A minibinder against an Actinomadura HK97 gp10 family phage protein

The binder covers a surface made mostly of β-strands, together with neighbouring loops, on an HK97 gp10 family phage protein from Actinomadura. Tyrosines and small nonpolar residues lie there among charged side chains.

Target sequence: MSTPTGDAITERWLSELLAELGDGPDQIHTALREAKITGQRGSRYDCPLARYVADHARKRVPSAQVKVRVYEGAVVVEIEESDTGGYREVGVEQSEAVKRFVQAFDGGYYLDLVDRAAA

Starting binder, 82 residues: GLSPEETVERLVEEYMAEYGRRIEAHGEAEPGVIEWKFDALARALKHRASRGEVLSEETIDREFEAFLRKDFPTFAAALARQ

Backbone model:
């Protein structure tokens, strides 16, 4: 079995990954808590959703450098192959469930997903 | 003076300022999708500039027109009828 390349990160994969979190903000919260993901409020790169997607993308293509951006209404994965410097982006529009979660989290809900202050 | 990449960033910011709310009001895409697509345009043009391509303002304007037709086709069609 060969190691997947960055081509293994597709719009379908990204959509399915996000859908597996749940069909509402509370289900998404529970999935992220169970995955032990935390993050920062109002952060495009360091919110819990961005970190969750980045962790899964890195596991799927460990040979690539991955950066995930969470926009209002979209999630985008940037992929750079370490060997060749090849670069691509994969993005999807957020479902209603994901949008509601991001709005709730950035608006102050789900405190248990917030990074603790650095010690 | 601005570097070539900084010039691209500035011009795309000007385009976003001019067209972003109009695209949003047209209802074709959500604000975050609009932001994503403008960021992606800027990244693509900055990559070309970093490789040594000379991107004149006229070339960047042409790339922006193509970008609108590709990523916001309903808005682009409405704009063309004006």
């Amino acid at each position: 079995m060969s190691t997947p390349t960055g081509d293994a990160i597709t719009e379908r994969w990204l959509s399915e990954l996000l859908a597996e979190l749940g069909d509402g903000p509370d289900q998404i919260h529970t999935a992220l808590r169970e995955a032990k993901i935390t993050g920062q409020r109002g952060s495009r790169y360091d919110c819990p959703l961005a970190r969750y997607v980045a962790d899964h993308a890195r596991k799927r293509v460990p040979s690539a450098q991955v950066k995930v951006r969470v926009y209002e209404g979209a999630v985008v994965v940037e992929i750079e192959e370490s060997d060749t410097g090849g670069y691509r982006e994969v993005g999807v529009e957020q479902s209603e469930a994901v949008k509601r979660f991001v709005q709730a989290f950035d608006g102050g809900y789900y405190l248990d997903l917030v990074d603790r202050a650095a010690a | 003076g601005l570097s070539p990449e900084e010039t691209v960033e500035r011009l795309v910011e000007e385009y976003m300022a001019e067209y972003g709310r109009r695209i949003e009001a047209h209802g074709e895409a959500e604000p975050g999708v609009i932001e994503w697509k403008f960021d992606a345009l800027a990244r693509a043009l900055k990559h070309r500039a970093s490789r040594g391509e000379v991107l004149s303002e006229e070339t960047i304007d042409r790339e922006f027109e193509a970008f609108l037709r590709k990523d916001f086709p309903t808005f682009a069609a409405a704009l063309a009828r004006q």

The binder meets this surface mainly through its second helix. Each variant is made from, and compared with, the best design so far, called the parent sequence. All structures and mutational effects here come from computational prediction, not measurement.

1. E to Q at position 30, with E to F at position 35, gives what is probably a worse binder. In the parent sequence, E30, in a loop, forms a salt bridge with target K99, while E35, on the second helix, pairs with target R44 and rests against target Y71. Neither replacement keeps a stable contact, and binder G32 loses its backbone hydrogen bond to target E72. Either mutation could be responsible.

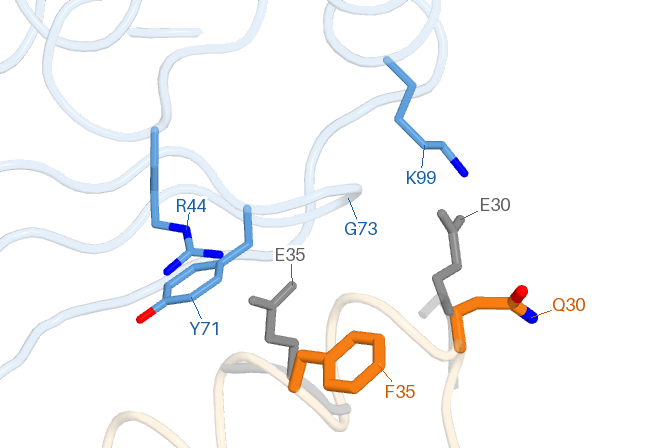
E to Q at position 30 and E to F at position 35 near target R44, Y71 and K99, with old side chains gray, new ones orange and target residues blue. Dashes in these pictures mark polar contacts in a single prediction; some don't hold up in repeat predictions, and the text doesn't count them.

2. For E to A at position 35, predicted binding is lower. Alanine still touches target Y71 but cannot pair with target R44. New hydrogen bonds elsewhere do not compensate, which suggests that the negative charge matters here.

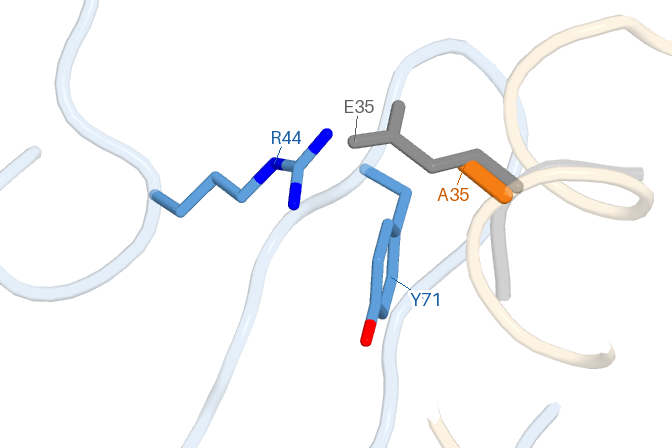
E to A at position 35, beside target R44 and Y71.

3. With A to S at position 40 and L to F at position 41 in place, modelled binding is stronger than for the parent sequence. Both lie on the second helix. Where alanine only grazes target E89, serine hydrogen-bonds to it; position 41 has no lasting target contact either way. Binder D39 also gains a salt bridge to target R69, and binder R43 a hydrogen bond to target Y87. Serine offers the more visible explanation, but the mutations are not separated. Both are carried forward.

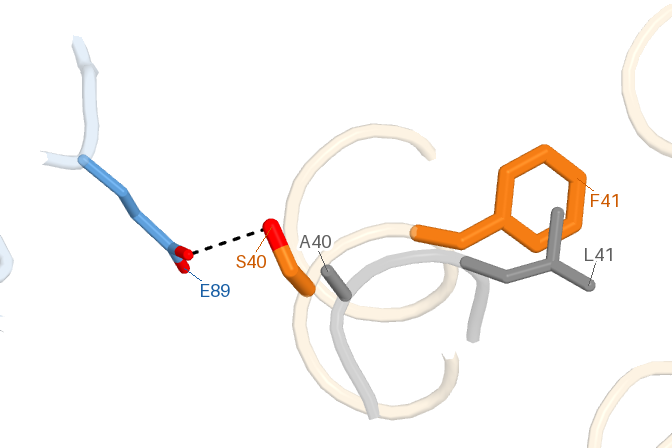
A to S at position 40 and L to F at position 41, with target E89.

4. H to Y at position 47, with R to W at position 51, comes out as probably looser than the parent sequence. Further along the helix, binder H47 lies against target Y87, and binder R51 brushes target T84 and G85. Neither new aromatic side chain settles on the target, so the added bulk seems to buy no packing.

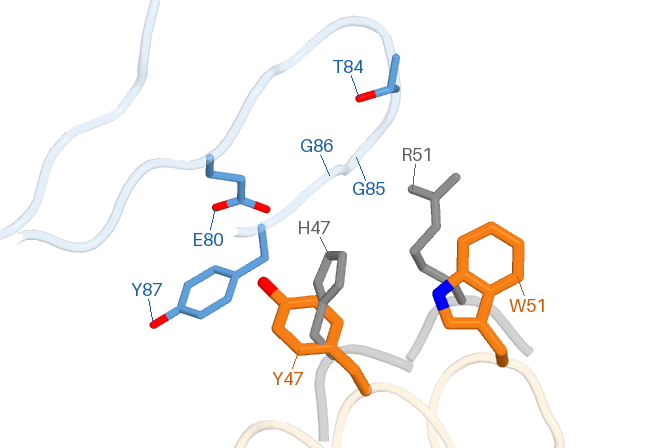
H to Y at position 47 and R to W at position 51, near target T84, G85 and Y87.

5. If E to M at position 30 and D to S at position 39 are made together, binding is probably compromised. Methionine trades the salt bridge to target K99 for packing against target E72, G73 and K99. Binder D39 pairs with target R69 and hydrogen-bonds to target Y71, whereas serine only skims that tyrosine. Losing either charge could explain the result.

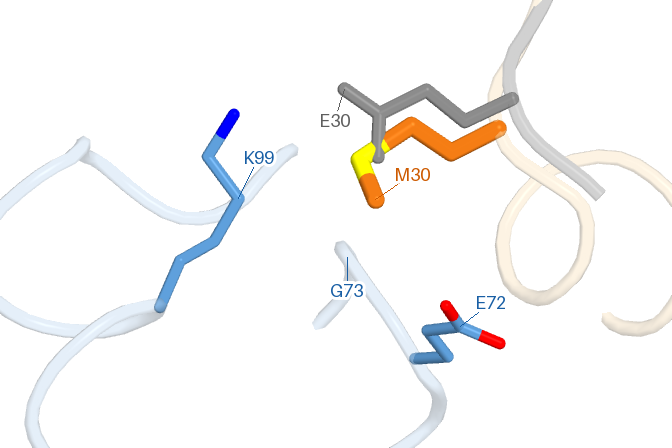
E to M at position 30, beside target E72, G73 and K99.

6. If you change R to K at position 43, predicted binding goes up. On the binder's helix, arginine forms salt bridges with target E78 and E89 and hydrogen bonds with target Y71 and Y87. Lysine keeps the E78 bridge, hydrogen-bonds to target Y45 and lies against target R69, E78 and Y87, still close to R69's positive charge. Meanwhile binder D39 switches from target R69 to R44, and binder S40 gains a hydrogen bond to R69. The smaller side chain may let this polar network settle better. Lysine is kept.

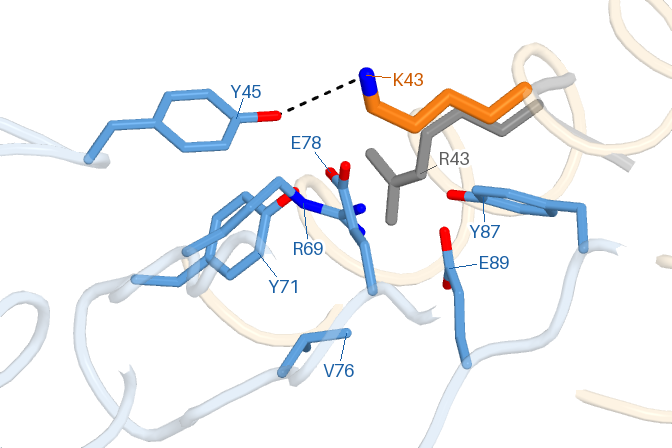
R to K at position 43, among target Y45, R69, Y71, E78, Y87 and E89.

7. G to S at position 1 is probably a neutral change. Neither residue at the binder's N-terminus holds a contact with the target, and the parent sequence keeps its glycine.

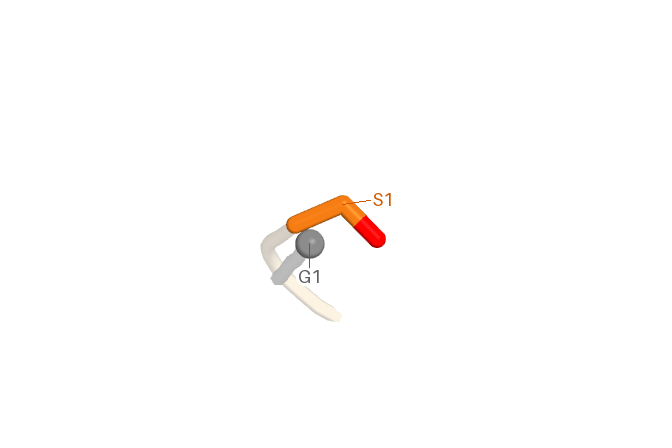
G to S at position 1, with no target residue near enough to draw.

8. For E to D at position 30 with R to D at position 51, computed binding is far lower. Binder D30 retains the bridge to target K99 but sits near target E93, another acid. Binder D51 lacks arginine's hydrogen bond to the backbone of target T84, and binder H47 loses its bond to the backbone of target G85. Repulsion at one end of the interface and lost anchoring at the other may both contribute.

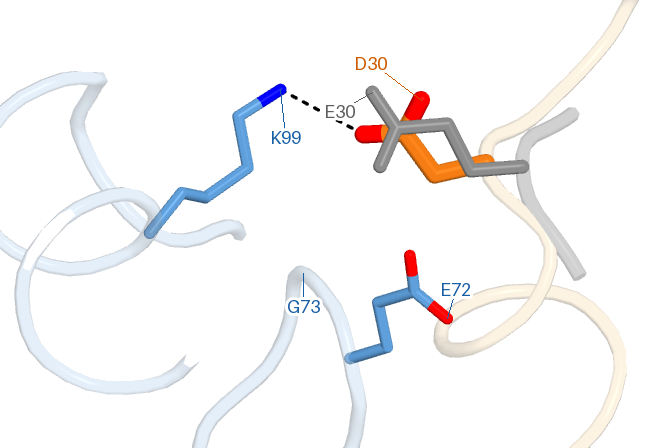
E to D at position 30, near target E72, G73 and K99.

9. With E to M at position 30 alone, binding is expected to be weaker than for the parent sequence. Methionine again lies against target E72, G73 and K99, and binder G32 regains its backbone bond to E72, while binder K43 loses its bond to target Y45. The extra packing appears a poor substitute for the salt bridge to K99.

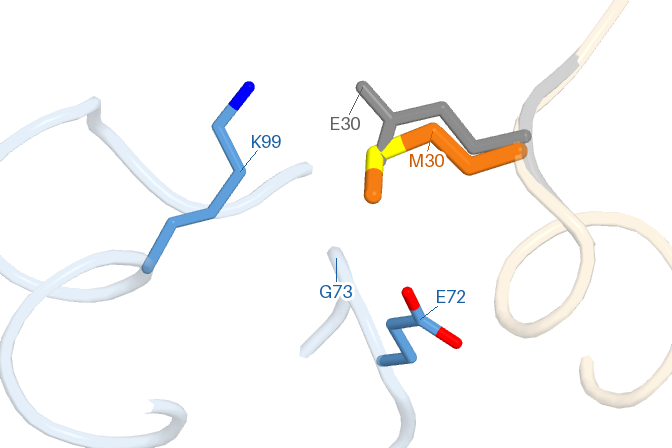
E to M at position 30, with target E72, G73 and K99.

10. V to I at position 33, with E to D at position 35, comes out as probably tighter than the parent sequence. Near the start of the helix, isoleucine touches target E93 as valine does, and aspartate keeps glutamate's contacts with target R44 and Y71. The partners are unchanged, so the contacts do not explain the gain. Both mutations join the parent sequence.

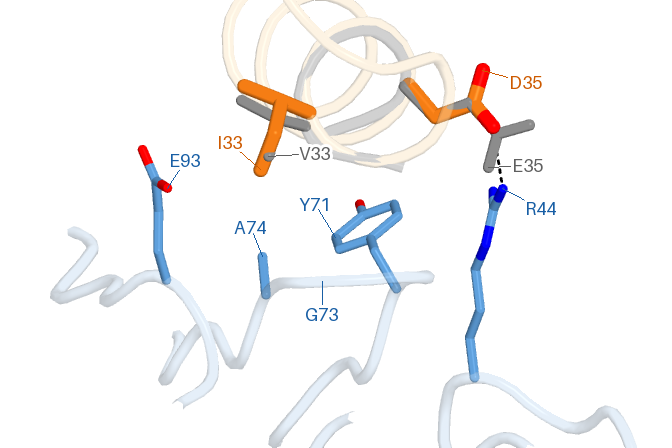
V to I at position 33 and E to D at position 35, near target R44, Y71 and E93.

11. If D to W at position 39 and H to Y at position 47 are made, binding is probably severely compromised. Tryptophan still touches target Y71 but gives up the hydrogen bond to it and the salt bridge to target R44. Tyrosine keeps the bond to the backbone of target G85 and spreads over target G85, G86 and Y87. Binder S40 and K43 also lose interactions with target R69. Disruption around position 39 is a plausible cause, though it is not isolated.

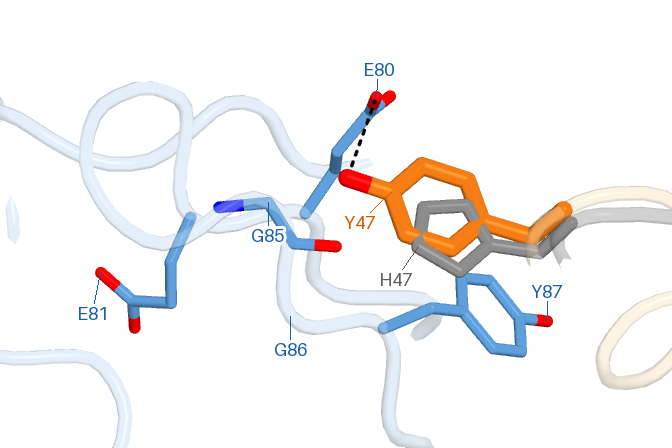
H to Y at position 47, beside target G85, G86 and Y87.

12. If you change G to A at position 32, modelled binding goes down. Glycine, early in the helix, just reaches target Y71 and E72; alanine sits against E72. At the far end, binder H47 gains contact with target E80, while binder R51 loses its bond to the backbone of target G85. The added methyl may shift how the helix sits.

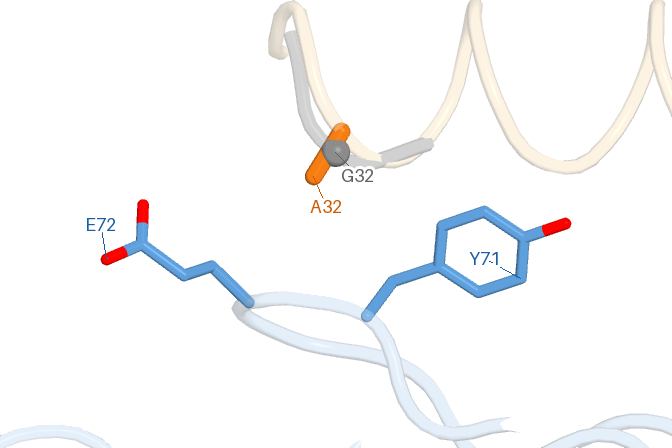
G to A at position 32, next to target Y71 and E72.

13. D to W at position 35, with S to T at position 40, probably makes a far worse binder. The variant cannot be placed reliably on the target, so its contacts are unknown. Tryptophan cannot supply aspartate's salt bridge to target R44, and threonine might crowd the spot where serine bonds to target R69 and E89.

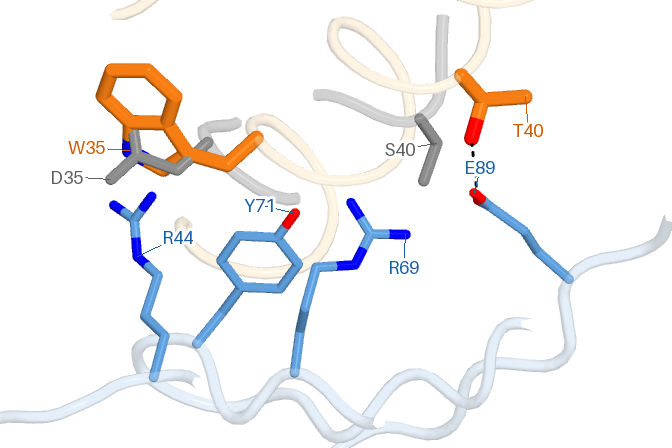
D to W at position 35 and S to T at position 40, with target R44, R69, Y71 and E89.

14. For W to V at position 36, predicted binding is far lower. From the binder's helix, tryptophan covers target Y71, A74, V76, G91 and V92, a largely nonpolar patch on the strands. With valine, no dependable arrangement of the complex emerges. It is presumably too small to span the patch, despite being hydrophobic.

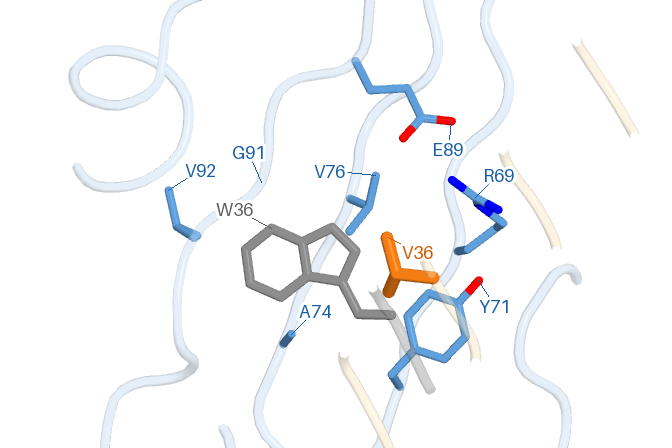
W to V at position 36, with target Y71, A74, V76, G91 and V92.

15. With S to T at position 40 on its own, computed binding is far weaker than for the parent sequence. Threonine retains the hydrogen bonds to target R69 and E89 and adds packing against E89, while binder R51 loses its bond to the backbone of target G85. These modest differences hardly explain so large a drop; perhaps the branched side chain fits poorly.

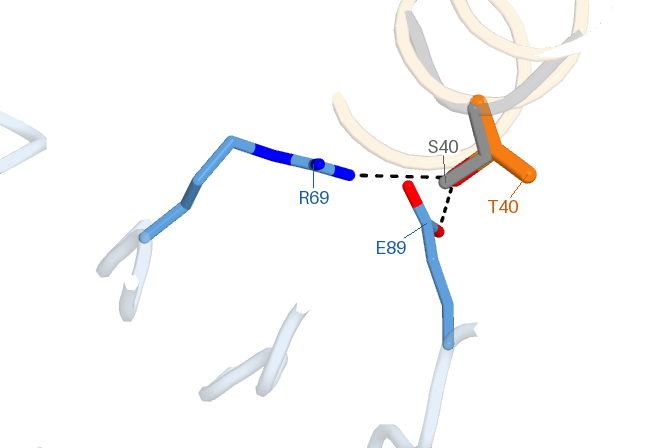
S to T at position 40, beside target R69 and E89.

16. W to V at position 36, with D to Y at position 39, is probably far looser than the parent sequence. Its position on the target is uncertain. It removes both the ring covering the nonpolar patch and the acid that engages target R44 and Y71. Valine alone already gives a large predicted loss, so tyrosine's share cannot be judged.

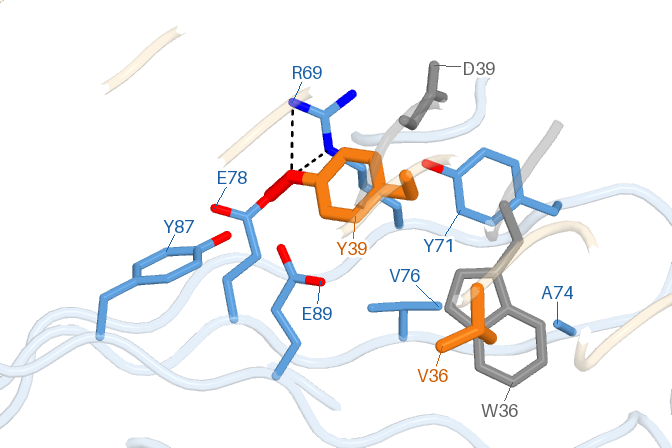
W to V at position 36 and D to Y at position 39, near target R69, Y71, A74 and V76.

17. If K to W at position 43 is made, binding is probably badly compromised. Lysine fits among target Y45, R69, E78 and Y87, whereas the tryptophan variant has no trustworthy placement. A rigid, uncharged ring cannot form the salt bridge to E78 and may be too bulky for this site.

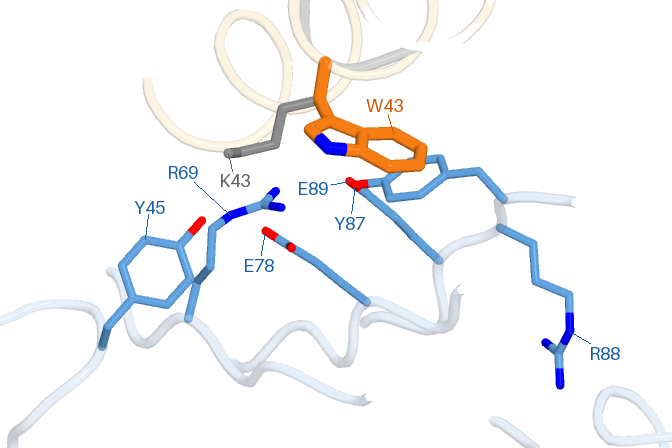
K to W at position 43, laid onto the parent sequence's pose, among target Y45, R69, E78 and Y87.

The best design is variant 10, predicted to bind far better than the start and modelled with a confident interface. It carries V to I at position 33, E to D at position 35, A to S at position 40, L to F at position 41 and R to K at position 43.

Final sequence: GLSPEETVERLVEEYMAEYGRRIEAHGEAEPGIIDWKFDSFAKALKHRASRGEVLSEETIDREFEAFLRKDFPTFAAALARQ

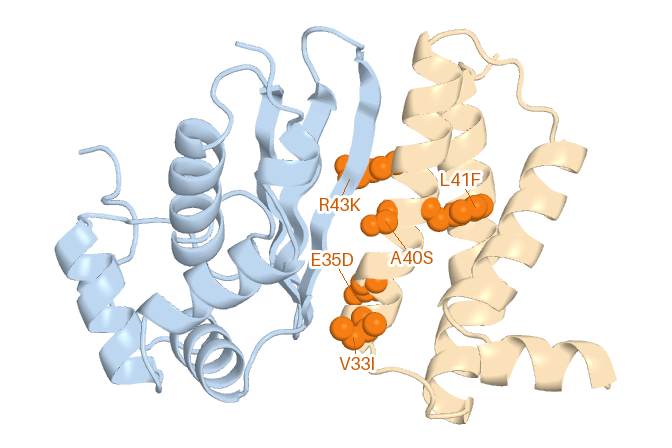
The final complex, with the target pale blue, the binder pale orange and side chains that differ from the start as orange spheres.

The predictions favor a helix laid against the target's strands, with a large aromatic residue, W36, covering the nonpolar patch. Beside it they favor short acids, binder D35 and D39, facing target R44 and Y71. Position 40 does best with serine's small hydroxyl bonding to target R69 and E89, and position 43 with lysine reaching target E78 and Y45. Further along, binder H47 and R51 hydrogen-bond to the target backbone around T84 and G85. Binder I33 and F41 belong to favorable pairs of mutations, but their separate value is unknown.

The predictions also favor keeping glycine at position 32 and glutamate at position 30, although the latter has no steady contact in the final model. They argue against removing the interface acids, shrinking W36, adding even a methyl at position 32 or 40, or substituting bulky aromatics for the helix's charged contacts.